Exploring a nanobody interface with a CinA family protein

The target is a CinA family protein from Terrimonas ferruginea, possibly a single domain of it.

Target sequence: MINANLLNPIRDHLIQEQETLAVAESVTSGLLQFMFSQVDEASRFYEGGITVYNLQQKIRQLAVDPVHARQTNCVSEKVAEQMAKHVARLFGSNWGIGITGYASPVPEGNNKVYAYLAIAHGKEICYKGRLEAPEENAMAANQNYYAKSALTKLLMCLEQVVS

Starting nanobody, numbered sequentially along the chain like the target: QVQLQESGGGLVQPGGSLRLSCAASGLTSDRYIVGWFRQAPGKEREFVAMILWSSGLADYADSVKGRFTISRDNGKNTVYLQMDSLKPEDTAVYYCAARRPTGFLSDEAESFDSWGQGTQVTVSS

Predicted complex (target, then binder):
């Protein structure tokens, strides 16, 4: 199992606290969903996820603010936060992950490769930030980097929760 | 009460290495975050690295990724910052800081509630 050193502790934390997780992806296109599905006992904590690959689907499925999303080509801290909070609401989970960004250079991103990641717990944002990736990397390498970063930040967030 | 004492600062040439230490006492939980910040003359304190005491998971400022490594030794209640490939831009007073678990993951200095006195690192030829 890829990233077992991150995924297994995440599972153990969530099962111990009797909490659940859902994910909303854009740039990672289901990679986080796949990773969580590979974990033994995933059904005890993983509610599922959704890939919202364009503006209309972010609005329709996750109620992302259409004016702001249009102005930022859906790549901003606010969009990631909305995706995280709203996917948790959509799936009825305690935790939500939202990630939106660019895996390769495109004019809309000024030919830079970056993504915004947010992690919600209940109504609060535990983590929000920007992930930078090299412009010369293959698209799949950047997508894997973003997914691994999300797992790392989630595990760090889980360790910060006071029981 | 958490008390933090830094050591290991000094003068080093560009490209050189230093290892900073932070002796920590009074940690009442294994869920504390311990980290390093730095302050160059005329600038605000900036985040360098942090480590979760319990798991050893670490996070870094973009400006130091690949050059600096934070680690801890729970047996000695000590956090280390290994600084490699040092540049003149790394010249600063380096502070160790700690904070209780808060349910948030923040690299902002104001989220840290205990601070050491600082150790000077000077990178100059």

All structures and binding effects here are computed estimates that only experiments could confirm.

1. What does Gly103Arg do in the binder's third binding loop, CDR3? Prediction: It destabilizes the complex relative to the starting design, which remains the baseline. Gly103 shares a backbone-to-backbone hydrogen bond with Gln160 on a target helix. The arginine variant cannot be placed reliably on the target, so its contacts are unknown.

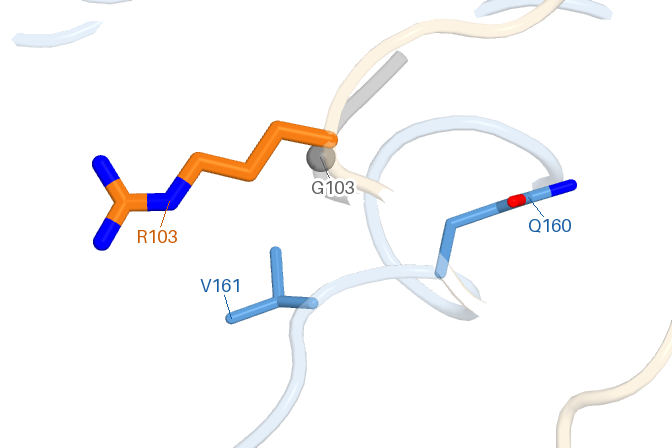
Gly103Arg near target Gln160 and Val161, with the old side chain in gray, the new one in orange and target residues in blue. Dashes in these pictures mark polar contacts in a single prediction; the description keeps to bonds found in a majority of the models.

2. How does Pro101Arg, in the same loop, affect the complex? Prediction: The complex is strongly destabilized. The binder's proline rests against target Gln160, while the variant has no dependable binding geometry. A flexible, charged side chain may be a poor replacement for a compact ring here.

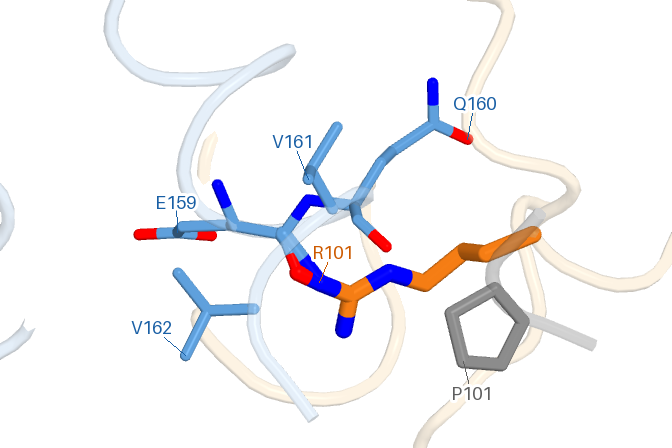
Pro101Arg beside target Glu159, Gln160, Val161 and Val162.

3. What happens when Gly103Arg and Phe104Arg are combined in CDR3? Prediction: The pair destabilizes the complex. In the baseline, Gly103 hydrogen-bonds to target Gln160 and Phe104 makes a hydrophobic contact with target Ile125. The variant's placement is uncertain, and since Gly103Arg alone is already unfavorable, the loss cannot be pinned on Phe104Arg.

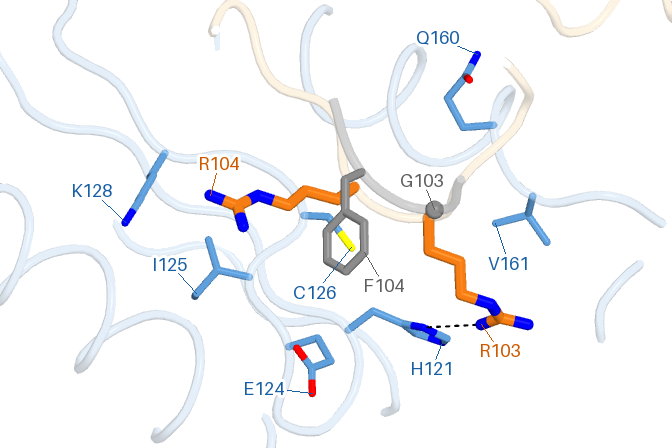
Gly103Arg and Phe104Arg with nearby target residues, including Glu124, Ile125, Cys126 and Gln160.

4. What is the effect of Ala58Lys in the binder's CDR2? Prediction: This substitution destabilizes the complex. Ala58 has no consistent partner on the target, and the lysine variant yields no trustworthy arrangement, so the contacts do not explain the result.

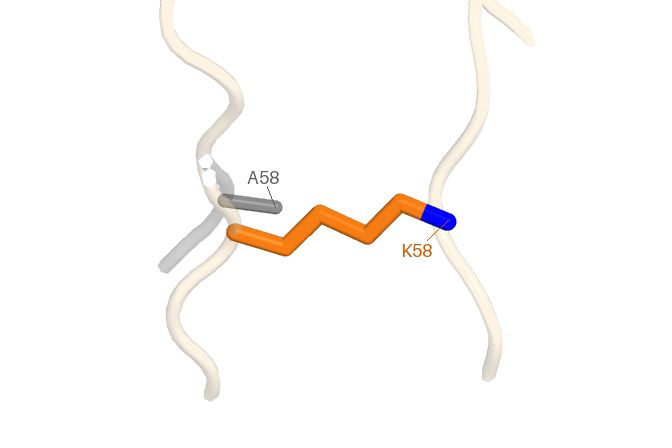
Ala58Lys, with no target residue close enough to be drawn.

5. How do Pro101Phe and Thr102Ser fare together in CDR3? Prediction: They strongly stabilize the complex, and both enter the baseline. Phe101 lies against target Gln160 as proline did, perhaps offering it a broader surface. Thr102 only grazed that glutamine, whereas Ser102 hydrogen-bonds to it through the binder's backbone. Elsewhere, binder Asp62 gains a hydrogen bond to target Tyr145, and binder Asp59 settles against target Lys153. The binder's Gly103 loses its bond to Gln160, while its Arg31 now bonds to that glutamine's backbone instead of using its own. Neither substitution can take the credit alone.

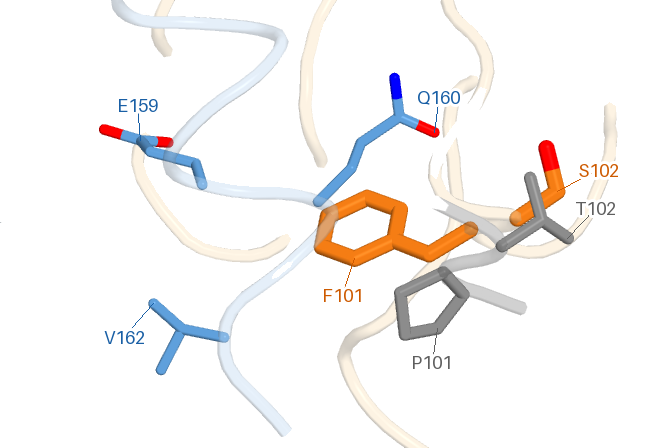
Pro101Phe and Thr102Ser beside target Glu159, Gln160 and Val162.

6. What does Ser102Asn do in CDR3? Prediction: It sharply destabilizes the complex. The backbone hydrogen bond to target Gln160 disappears, and asparagine finds no lasting contact. Binder Asp62 also loses its hydrogen bonds to target Glu132 and Tyr145, despite some new packing at the interface. The larger side chain may disturb how the loop sits.

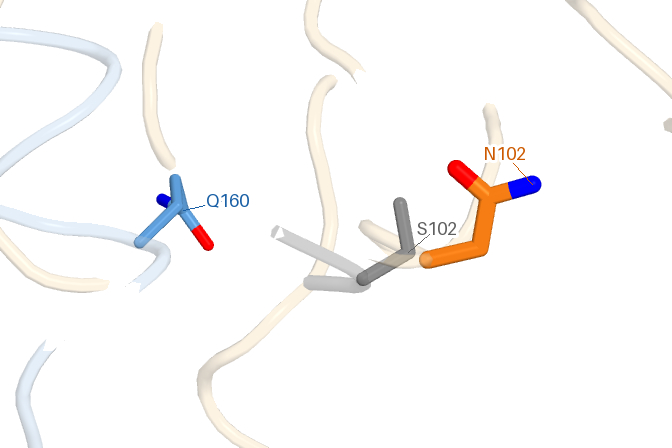
Ser102Asn next to target Gln160.

7. How does the complex respond to Phe101Arg in CDR3? Prediction: A large destabilization follows. Phe101 lies against target Gln160, but the arginine variant cannot be positioned with confidence. Arginine has now fared poorly in place of both proline and phenylalanine, suggesting that this spot prefers a nonpolar surface to a charge.

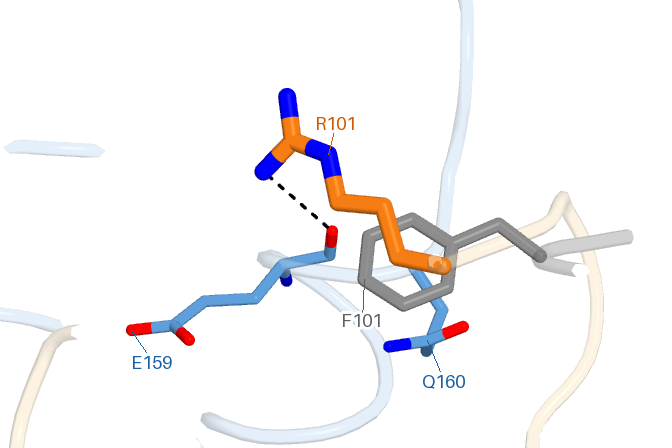
Phe101Arg beside target Glu159 and Gln160.

8. What comes of pairing Asp59Lys in CDR2 with Phe101Leu in CDR3? Prediction: Together they strongly destabilize the complex. Asp59 forms a salt bridge with target Lys153 and touches target Thr152 and Met156, while Phe101 meets target Gln160. The variant has no reliable placement. Putting a positive charge opposite Lys153 is a plausible cause, though losing the aromatic ring may also matter.

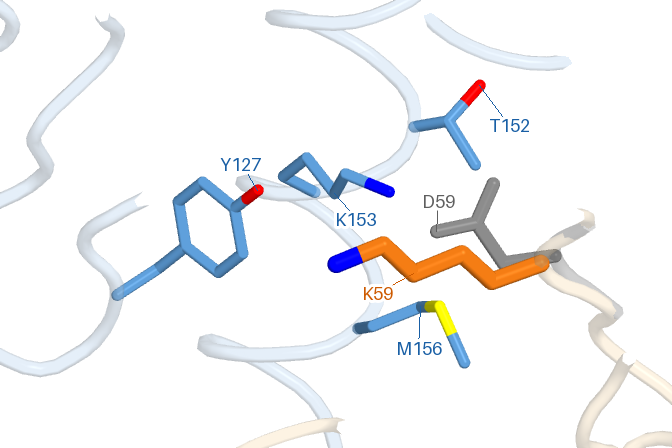
Asp59Lys, overlaid on the earlier design's pose, with target Tyr127, Thr152, Lys153 and Met156.

9. What happens with Ser102Leu in CDR3? Prediction: The complex is greatly destabilized. Leucine keeps no regular contact, the backbone bond to target Gln160 is lost, and the binder shifts on the target. As with asparagine, binder Asp62 gives up its hydrogen bonds to target Glu132 and Tyr145. Similar losses with a polar and a nonpolar replacement point to size as the likely problem.

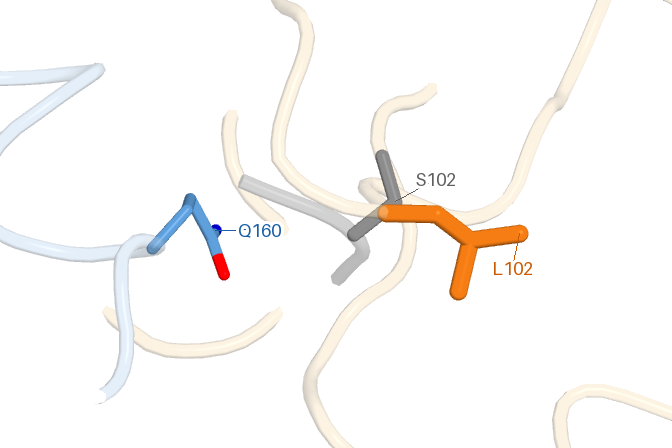
Ser102Leu next to target Gln160.

10. How do Leu52Met in CDR2 and Leu105Asn in CDR3 act together? Prediction: This variant strongly destabilizes the complex. Leu52 touches target Met156 and Glu159, while Leu105 nestles among target Tyr127, Lys153, Met156 and Cys157. No credible binding geometry emerges after the change. A polar amide seems ill suited to the largely hydrophobic surroundings of Leu105, but this variant cannot separate the two substitutions.

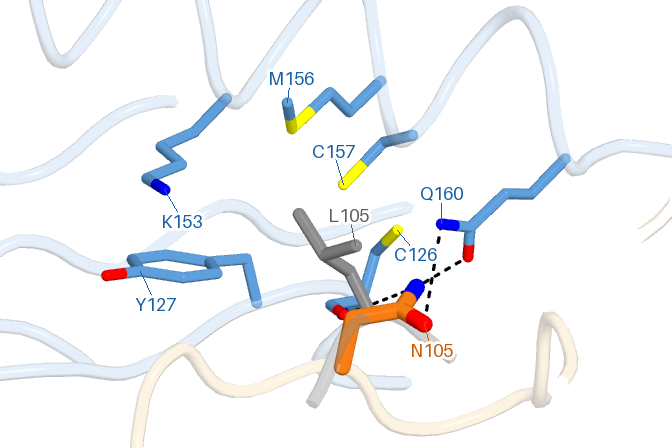
Leu105Asn among target Cys126, Tyr127, Lys153, Met156, Cys157 and Gln160.

11. What is the effect of Arg31Pro in the binder's CDR1? Prediction: It destabilizes the complex by a wide margin. Arg31 hydrogen-bonds to the backbone of target Gln160 and Val162, where the helix ends, and the variant's contacts cannot be assigned. Proline cannot donate such bonds and also restricts the loop's shape, either of which could account for the loss.

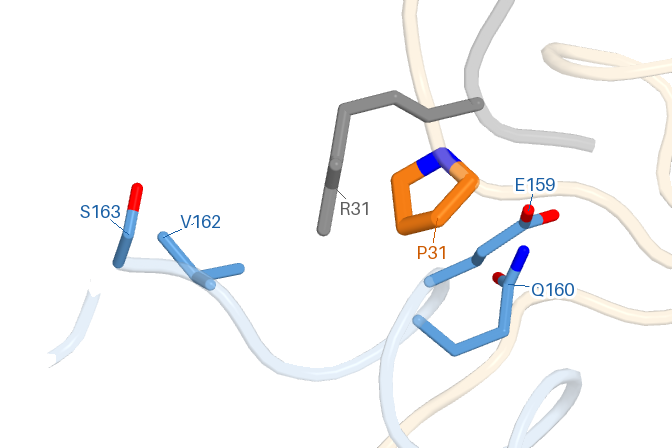
Arg31Pro near target Glu159, Gln160, Val162 and Ser163.

12. What do Leu52Ile in CDR2 and Ser102Gly in CDR3 do as a pair? Prediction: They strongly destabilize the complex. Ile52 still touches target Met156 and Glu159, and Gly102 keeps the backbone hydrogen bond to target Gln160, so the contacts offer no explanation. Glycine's flexibility or isoleucine's different branching might be responsible.

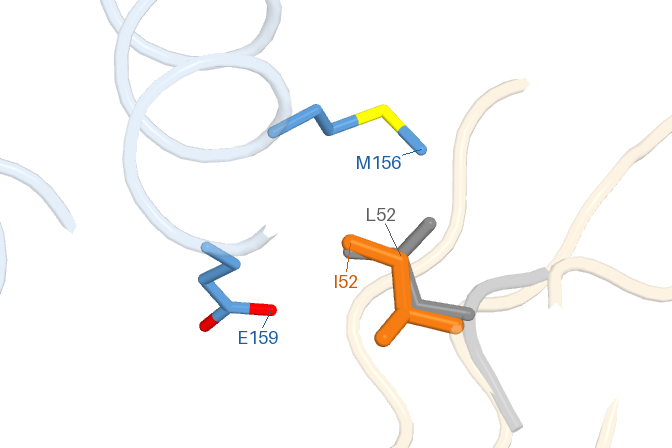
Leu52Ile beside target Met156 and Glu159.

13. How does Met50Ala in CDR2 fare alongside Leu105Ile in CDR3? Prediction: The result is a strongly destabilized complex. Alanine loses methionine's contact with target Met156. Ile105 retains the backbone bond to target Cys126 and most of leucine's neighbors, but trades target Lys153 for Gln160. Binder Asp62 also loses its hydrogen bonds to target Glu132 and Tyr145. Poorer packing around the helix may be the cause, with either substitution contributing.

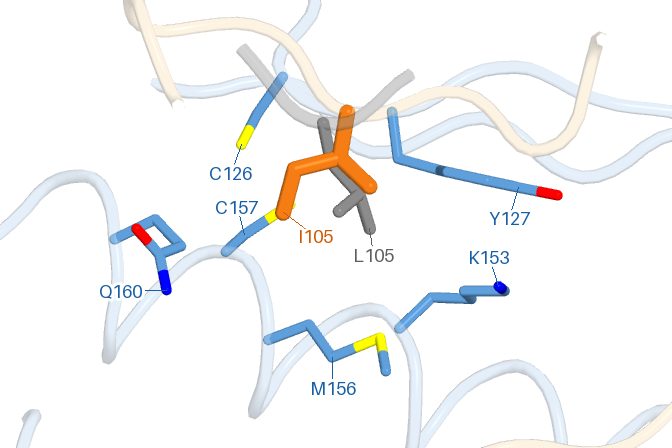
Leu105Ile among target Cys126, Tyr127, Lys153, Met156, Cys157 and Gln160.

14. What does Leu105Asn do by itself in CDR3? Prediction: It is enough to destabilize the complex strongly. Leu105 links two parts of the target, meeting Cys126 and Tyr127 on a strand and Lys153, Met156 and Cys157 on the helix. With asparagine, the binder has no convincing placement. The two side chains are broadly similar in shape, so the leucine's hydrophobic character is probably what matters.

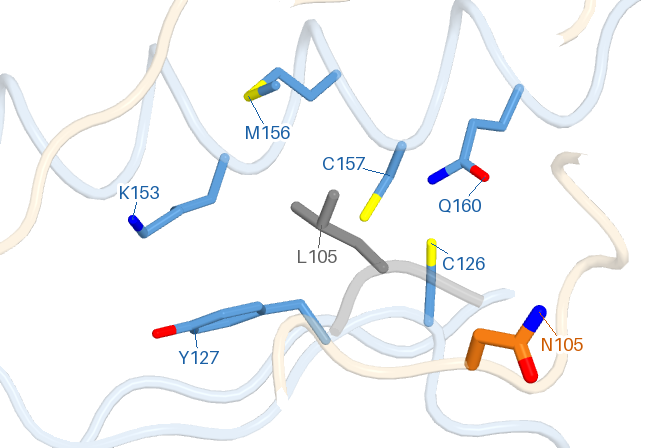
Leu105Asn, overlaid on the earlier design's pose, with target residues including Tyr127, Lys153, Met156 and Cys157.

15. How does Gly103Arg behave in a CDR3 that carries Phe101 and Ser102? Prediction: It stabilizes the complex and joins the baseline. Glycine only brushes target Cys126, Gln160 and Val161, and arginine makes similarly faint contact with target His121, Glu124, Cys126 and Val161. Attraction to the acidic Glu124 may help. The same substitution was unfavorable in the starting design, where Gly103 had a backbone bond to Gln160. With that bond already gone, replacing glycine may cost less.

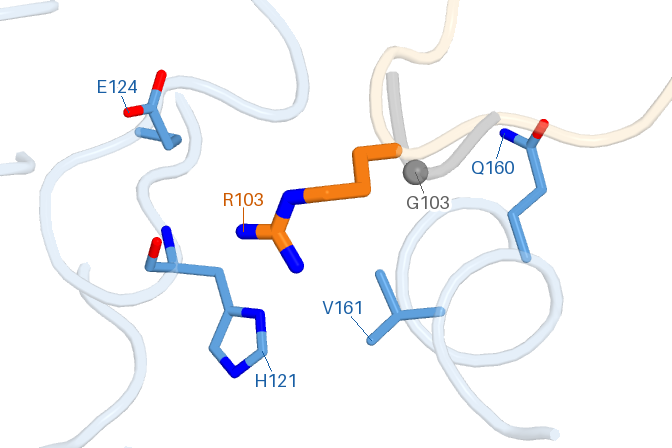
Gly103Arg near target His121, Glu124, Gln160 and Val161.

16. What happens with Asp59Gln in CDR2? Prediction: The substitution greatly destabilizes the complex. Neutral glutamine cannot reproduce aspartate's salt bridge with target Lys153, and the variant's position on the target is unresolved. This agrees with the earlier variant containing Asp59Lys and suggests that the negative charge is important.

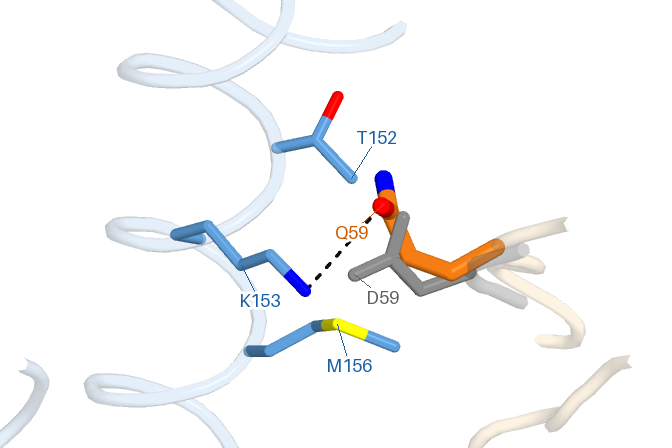
Asp59Gln beside target Thr152, Lys153 and Met156.

17. What is the effect of Asp107Glu in CDR3? Prediction: The complex is stabilized, and this variant becomes the baseline. Asp107 has no persistent target contact, whereas Glu107 forms a salt bridge with target Lys153, probably because an extra methylene group brings the charge within reach. In the binder's framework, Asp62 gains packing against target Leu131 and Tyr145, and Lys65 gains a hydrogen bond to target Ser149.

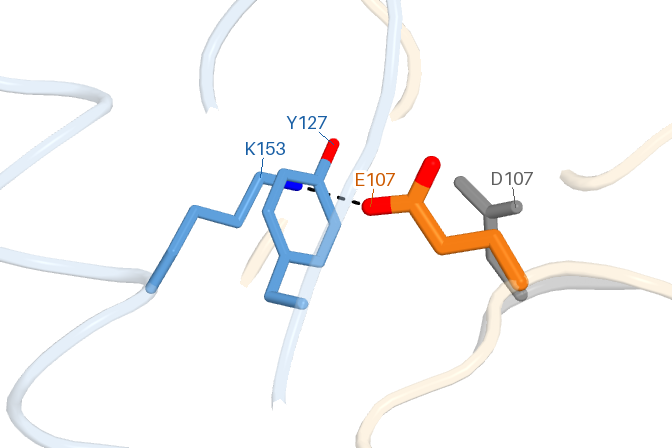
Asp107Glu near target Tyr127 and Lys153.

18. How does Ser55Lys in CDR2 affect the complex? Prediction: It destabilizes the complex, so serine stays. Ser55 hydrogen-bonds to target Glu159, while lysine lies against that glutamate and forms a salt bridge. Binder Phe104 gains contact with target Ile125, but binder Lys65 loses its bond to target Ser149. The new charge pair may not repay that loss and the cost of immobilizing a long side chain.

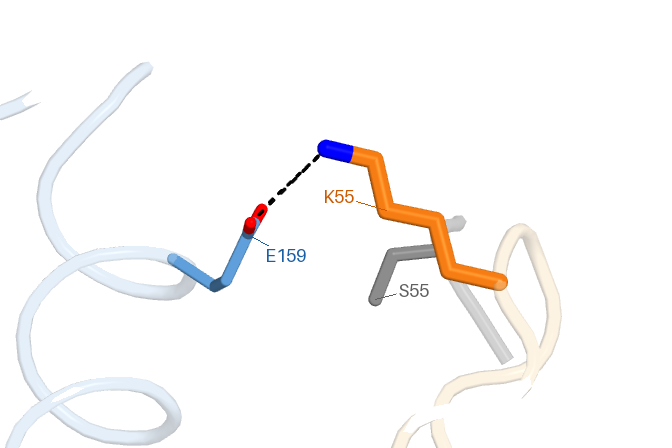
Ser55Lys next to target Glu159.

The best design overall carries Pro101Phe, Thr102Ser, Gly103Arg and Asp107Glu. It is predicted to form a far more stable complex than the starting nanobody, and its interface is modelled with confidence.

Final sequence: QVQLQESGGGLVQPGGSLRLSCAASGLTSDRYIVGWFRQAPGKEREFVAMILWSSGLADYADSVKGRFTISRDNGKNTVYLQMDSLKPEDTAVYYCAARRFSRFLSEEAESFDSWGQGTQVTVSS

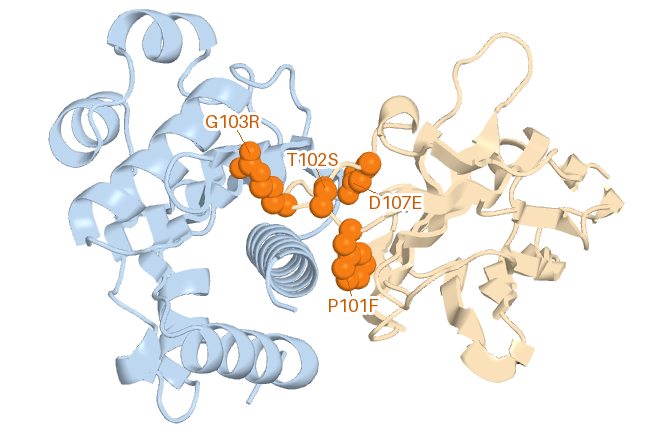
The whole final complex, with the target in pale blue, the binder in pale orange and the side chains that differ from the start as orange spheres.

The predictions favor a binder that covers the target helix around Met156 with hydrophobic side chains, supplied here by Met50, Leu52, Leu57 and Leu105. Leu105 also bonds through its backbone to Cys126 on the neighboring target strand. Near the end of the helix, target Gln160 is surrounded by the binder's Ile33 and Phe101, which provide nonpolar surface, and its Arg31 and Ser102, which provide hydrogen bonds. An aromatic ring at binder position 101 paired with a small serine at 102 is the favored combination among those tried.

Around this core, the models favor acidic side chains at binder positions 59 and 107 facing target Lys153, with glutamate's longer reach at 107. Binder Arg103 forms a salt bridge with target Glu124 in the final model, though it is favorable only after the changes at 101 and 102. The framework contributes polar contacts too, with Asp62 and Lys65 both hydrogen-bonding to target Tyr145.

On the binder, the predictions argue against proline at 31, arginine at 101, larger side chains at 102, a polar amide at 105 and removing the negative charge at 59. They also disfavor lysine at 58 and at 55, where serine's short hydrogen-bonding side chain is preferred even to a new salt bridge.